# Fitting a minibinder to a DUF4367 protein

A tryptophan, with its broad double ring, sits on one strand of our target, the DUF4367 domain-containing protein from Burkholderia. The starting design is a 70-residue minibinder.

Target: MSDFEFDISVDHAFDRSGGKAVLIKFSAPVVELNVYVSIVDVGKIIHFGRRGSDYALVGESANSSVHWKREDGDVYVLVGEDQEVWDFSIVINDDLLDQVISEIENLP

Starting binder: MEVEYDPDENIATLILDDDVKVEFPLRDRGEFALSDDGDNPTLARYEKNEDGKYILYIQKGDKVYRYELN

Computed backbone of the complex, before any changes:
Amino acid sequence: MSDFEFDISVDHAFDRSGGKAVLIKFSAPVVELNVYVSIVDVGKIIHFGRRGSDYALVGESANSSVHWKREDGDVYVLVGEDQEVWDFSIVINDDLLDQVISEIENLP
Amino acid sequence: MEVEYDPDENIATLILDDDVKVEFPLRDRGEFALSDDGDNPTLARYEKNEDGKYILYIQKGDKVYRYELN
């Protein structure tokens, strides 16, 4: 088990419209990326995590869209208007993403 | 905490504790939140100075980290 990557957590939450969502949190000393995924869109991130696609537009962080991209064995979580014009990204791997998906599926 | 700069791709990479990376594609300037931490968000801001070098600022609360990119 790796202790040198982002810490992750998944919890029940509500989106900006007050609808049911999950909150995916990636944490490090100076970085905390909070991704809210509406419950109706959870299937999209699971599909991406199970390698059904190499790109997904799923979730929001603050007031920005979140894009998920798999490239050359790395997973990028991009925050911005689109996958070509983004503000920043975090770089994770499929092992961490598998943990995120497992936590989503195991939410009560 | 280290910052690497790729002048060919014009991307800065913030490296935290060995394996944690945040990438910033650089334009003339930019400003965005790295965290939504309620009353104490972490903010990133960058701009070119008069010498054409990028300066990256990371602000968390009262602390400001400054990196000059070459």

Structures and binding changes alike are computed, not measured, and reflect how a prediction rates each variant's interface. Each step modifies the current lead, and its swaps carry forward only if it comes out ahead. Residues belong to the binder unless marked as the target's.

## The third strand and its neighbours

Step 1. The start has no reliable docked position, so its contacts are unknown. What do V20A + P25N, both on the binder's third strand, do?

Result: The pair comes out far ahead in the prediction and becomes the current lead. A20 rests on target F6, while N25 hydrogen-bonds to the backbones of target W86 and D87. Proline lacks a backbone NH, so removing it plausibly helps the strands pair, though A20 may contribute.

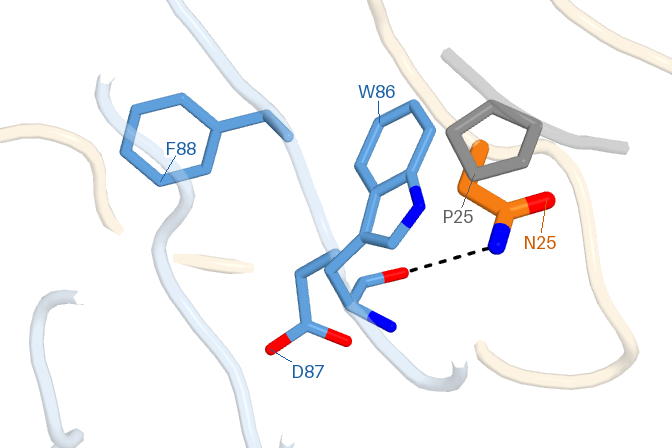
P25N beside target W86, D87 and F88, with the old side chain gray, the new one orange and target residues blue. Here and below, any dashes link polar atoms that lie close in one sampled model; a bond that most other predictions lack is treated as absent in the text.

Step 2. K21 pairs its backbone with target V91. E23 pairs with target S89, also hydrogen-bonds to it, and touches target W86 and V91. How does K21E + E23L fare?

Result: The prediction is about level. Both backbone pairings survive, suggesting that they matter more than these charges.

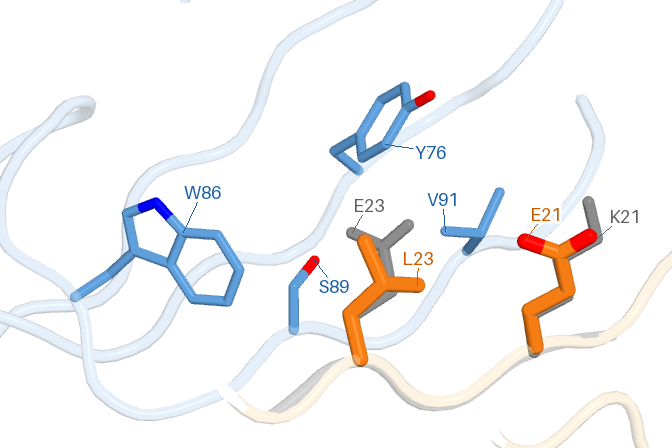
K21E + E23L near target W86, S89 and V91.

Step 3. D17 lies near the like-charged target E5, F24 meets target F88, and I58 touches target V31. What follows from D17E + F24Q + I58W?

Result: Far behind in the prediction, this variant no longer docks convincingly. Losing an aromatic contact or crowding target V31 could be responsible.

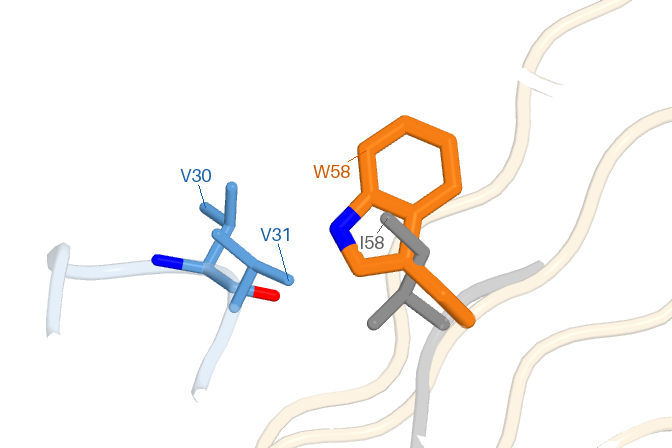
I58W near target V30 and V31.

Step 4. N25 bonds to the backbones of target W86 and D87, and loop residue R27 forms a salt bridge with the latter. What about N25P + R27K?

Result: It comes out behind in the prediction. Lysine keeps the salt bridge, but proline loses both hydrogen bonds, making it the likelier cause.

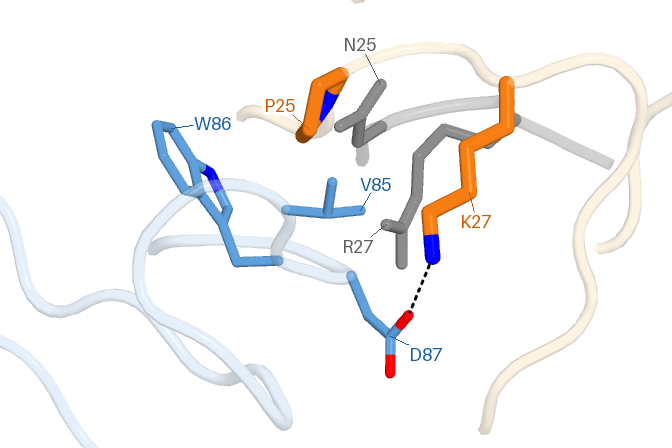
N25P + R27K beside target W86 and D87.

Step 5. V22 contacts target F6 and I90, F32 meets target D87 and F88, and A33 grazes target A62 and F88. Where does V22Q + F32M + A33S land?

Result: The prediction puts it far behind, with no dependable placement. A polar glutamine probably suits this greasy patch poorly, though the lost ring at position 32 may also matter.

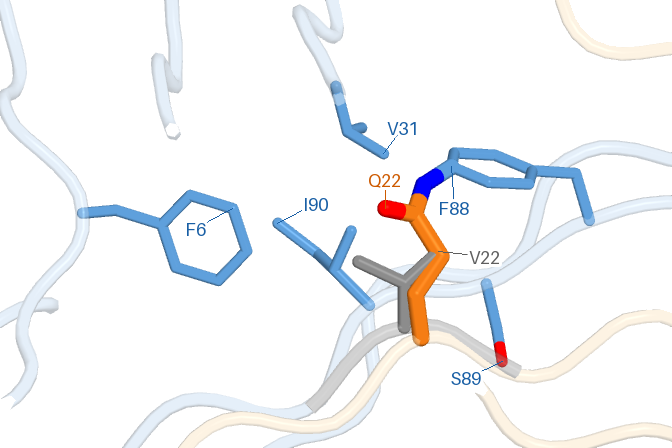
V22Q among target F6, V31 and I90.

Step 6. K21 pairs with and leans on target V91, while loop residue D36 touches target A62. What happens with K21L + D36P?

Result: The design falls behind in the prediction. Both positions keep their contacts, leaving the drop unexplained.

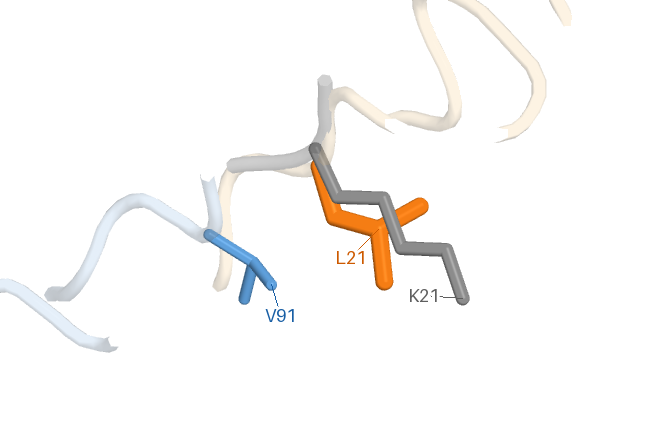
K21L beside target V91.

## Around the target's proline and valine loop

Step 7. K60 hydrogen-bonds to the backbone of target A28, and both K60 and Y65 touch target V30. How does K60R + Y65L compare?

Result: It trails the current lead in the prediction. R60 bonds to the backbone of target P29 instead, and L65 finds no lasting partner. Positive charge alone may not reproduce lysine's fit.

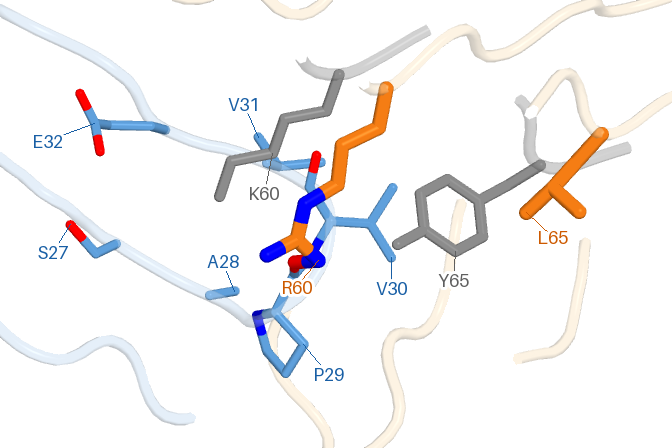
K60R + Y65L near target A28, P29 and V30.

Step 8. R27 has its salt bridge to target D87, and Y65 rests on target V30. What does R27Y + Y65A do?

Result: Little changes in the prediction. Y27 lies against target W86 and hydrogen-bonds to target D87, while A65 loses steady contact. Either the old contacts are dispensable or the new ones compensate.

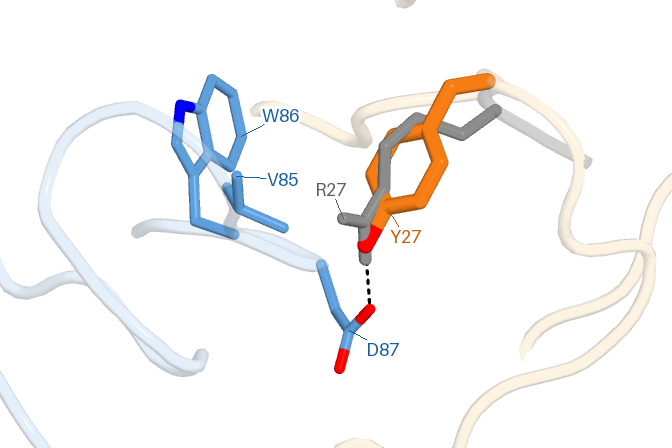
R27Y beside target W86 and D87.

Step 9. On the fourth strand, L34 touches target V31 and F88; on the sixth, K60 holds target A28 and V30. What comes of L34R + K60F?

Result: This pair comes out behind in the prediction. F60 spreads across target P29 through E32, but its ring cannot donate lysine's hydrogen bond. R34 only brushes target A62, its charge presumably unsuited to leucine's nonpolar partners.

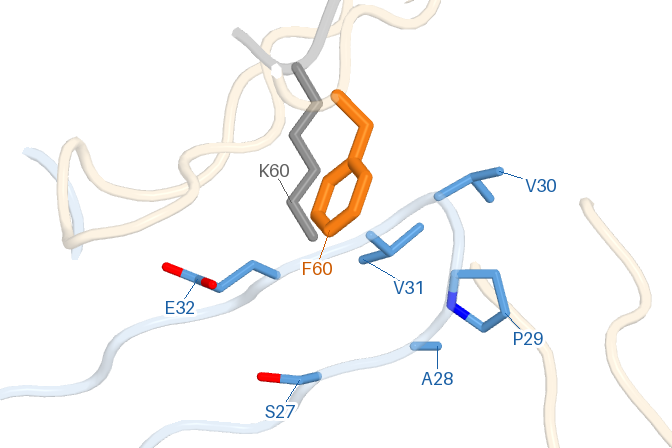
K60F along target A28 through E32.

## The hydrophobic centre

Step 10. D17 sits near target E5, V22 against target F6 and I90, and E23 against target W86, S89 and V91. How does D17S + V22I + E23L turn out?

Result: Ahead in the prediction, it becomes the current lead. S17 grazes target F6, I22 bridges target V31 and I90, and L23 keeps the strand pairing. L16 also gains target A28 and V31. Since E23L was part of a level step earlier, reduced charge repulsion or fuller packing at position 22 seems the likelier benefit.

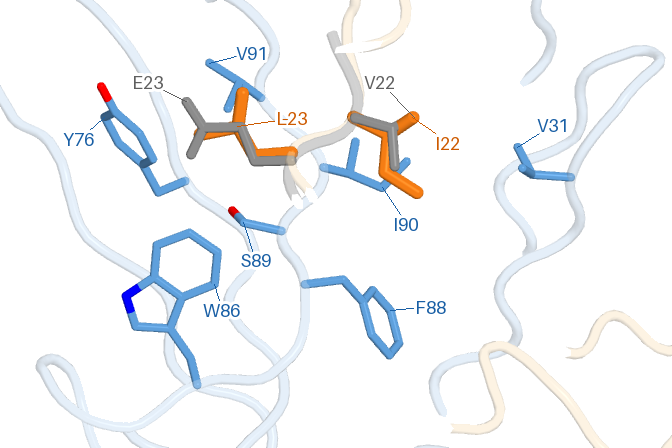
V22I + E23L among target V31, W86, I90 and V91.

Step 11. L16 now nestles among target F6, A28 and V31, while L34 just reaches target F88. What is the effect of L16M + L34E?

Result: The variant slips behind in the prediction. M16 trades target V31 for target E5, and E34 has no stable contact. Both swaps may loosen the hydrophobic packing.

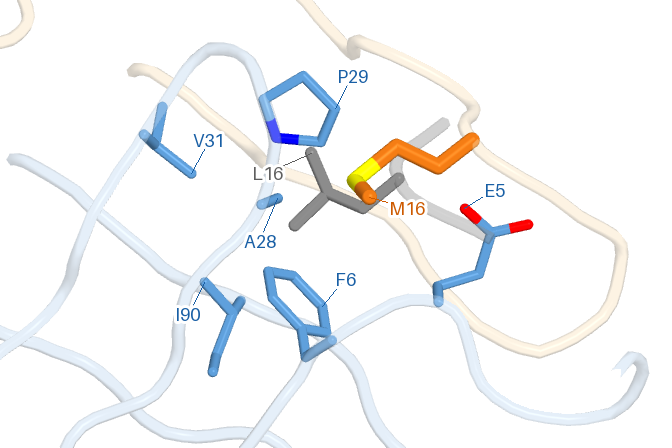
L16M near target E5, F6, A28 and V31.

Step 12. K60 and Y65 bond to the backbones of target A28 and P29, respectively, and both touch target V30. What about K60L + Y65I?

Result: In the prediction, it comes out behind. Both residues still touch target V30, but their hydrocarbon side chains cannot hydrogen-bond to the loop, which likely accounts for the loss.

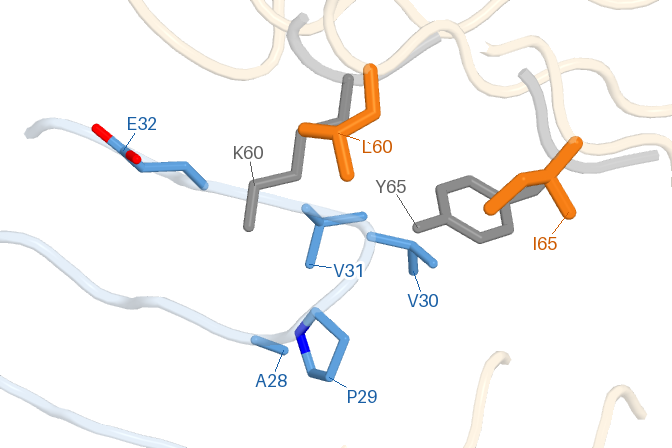
K60L + Y65I near target A28, P29 and V30.

## The paired strands and their flanks

Step 13. L23 covers target W86 and V91, N25 bonds to target W86 and D87, and L34 skims target F88. Where does L23V + N25S + L34Y finish?

Result: It ends up far behind in the prediction. Backbone pairing persists and Y34 meets target F88, but V23 misses target V91 and L16 loses target V31. Shorter reach at position 23 or extra bulk at 34 may be the cost.

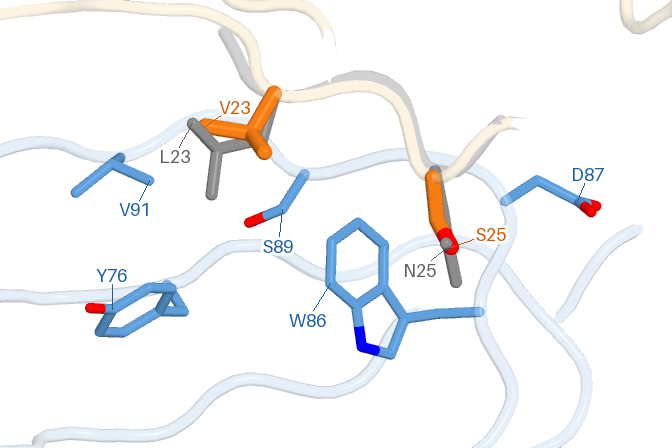
L23V + N25S beside target W86, D87 and V91.

Step 14. N25 pairs with target D87 and bonds through its side chain to the backbone of target W86. F32 now only brushes target D87. How does N25I + F32Y fare?

Result: The pair comes out ahead in the prediction and is carried forward. I25 keeps the pairing and lies against target W86, so asparagine's side-chain bond appears dispensable. Y32 presses on target D87 and F88, while L34 gains target L33 and a backbone bond to target N34. A better-seated fourth strand may explain the gain, though neither swap is tested alone.

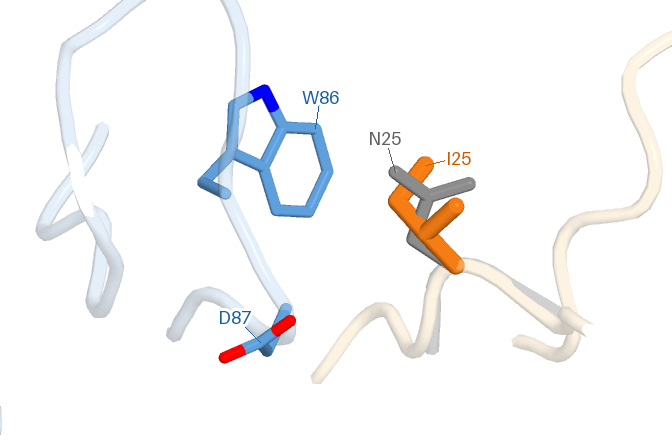
N25I beside target W86 and D87.

Step 15. D19 hydrogen-bonds to target N93, L34 engages target L33, N34 and F88, and K60 bonds to the backbones of target A28 and P29. What follows from D19T + L34I + K60I?

Result: The prediction places it far behind, and the binder shifts. T19 bonds to target E5 instead, I34 touches target V31, and I60 retains only target V30. Hydrogen bonds lost at separate anchors probably add up.

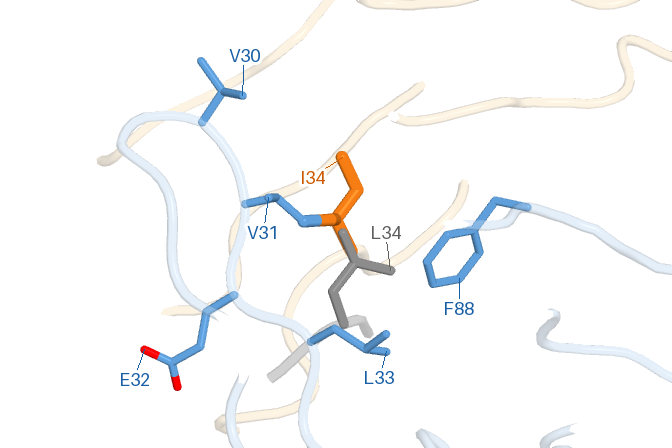
L34I near target V31, L33 and F88.

Step 16. L16 contacts target F6, A28 and V31, and K21 pairs with target V91. What does L16H + K21M do?

Result: It drops far behind in the prediction. M21 preserves its contacts, whereas H16 moves to target E5 and P29. That points to polar histidine fitting the hydrophobic patch poorly.

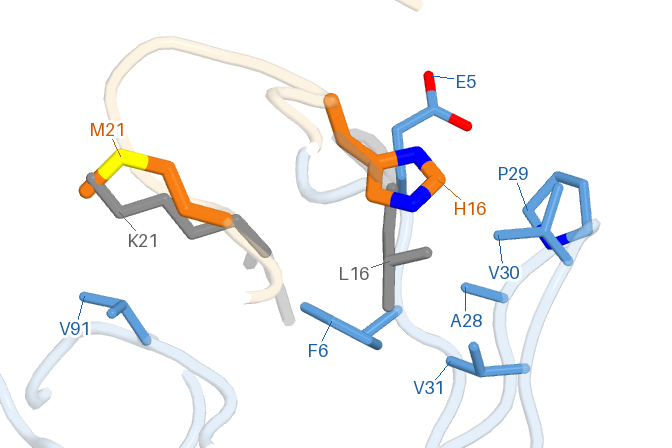
L16H + K21M near target E5, F6, P29 and V91.

Step 17. In the binder's loops, D19 bonds to target N93, while D37 makes a salt bridge with target K25 and a hydrogen bond to target N34, close to the like-charged target E32. How does D19Y + D37T compare?

Result: These swaps come out far behind in the prediction. Y19 only skims target N93 and its neighbours, and T37 bonds to target Y36 instead. The aspartates' polar links apparently outweigh any repulsion.

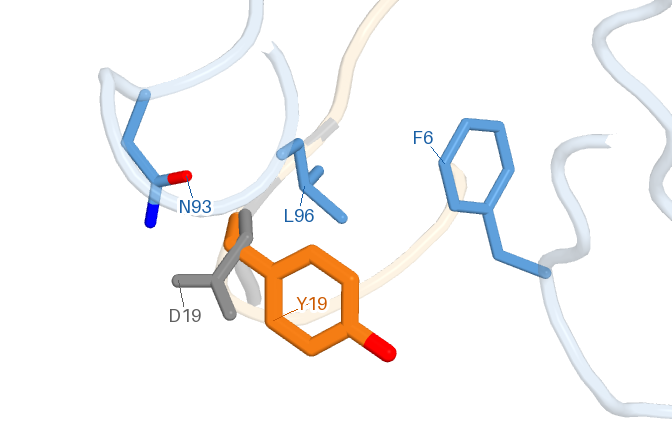
D19Y near target F6, N93 and L96.

## The whole interface

The best design comes from step 14. It carries D17S + V20A + V22I + E23L + P25I + F32Y and stands far ahead of the start, with a confidently predicted interface.

Final binder: MEVEYDPDENIATLILSDDAKILFILRDRGEYALSDDGDNPTLARYEKNEDGKYILYIQKGDKVYRYELN

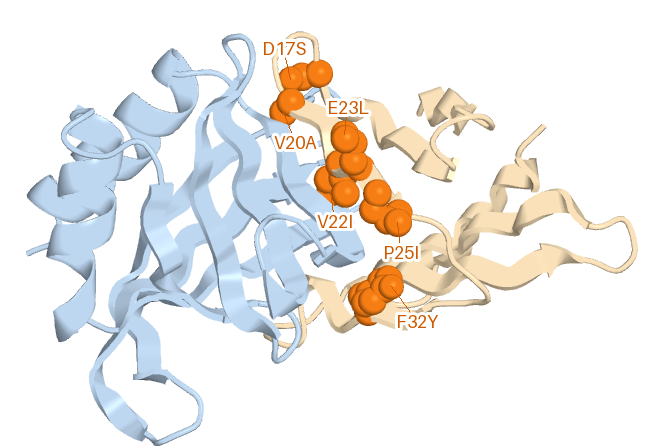
The final complex, with the target pale blue, the binder pale orange and side chains that differ from the start as orange spheres.

The predictions favor a binder strand whose positions 21, 23 and 25 pair with the backbones of target V91, S89 and D87. Because swaps came in groups, side-chain preferences are inferences: small A20 against target F6, aliphatic L16 and I22 around target V31, L23 and I25 over target W86, and aromatic F24 and Y32 with L34 at target F88. At the rim, they favor K60 bonding to the target loop's backbone, D19 reaching target N93, and D37 meeting target K25 and N34.

They disfavor proline at position 25, polar or charged replacements at 16, 22, 24 and 34, extra bulk at 58, and giving up the hydrogen bonds of K60 for nonpolar contact.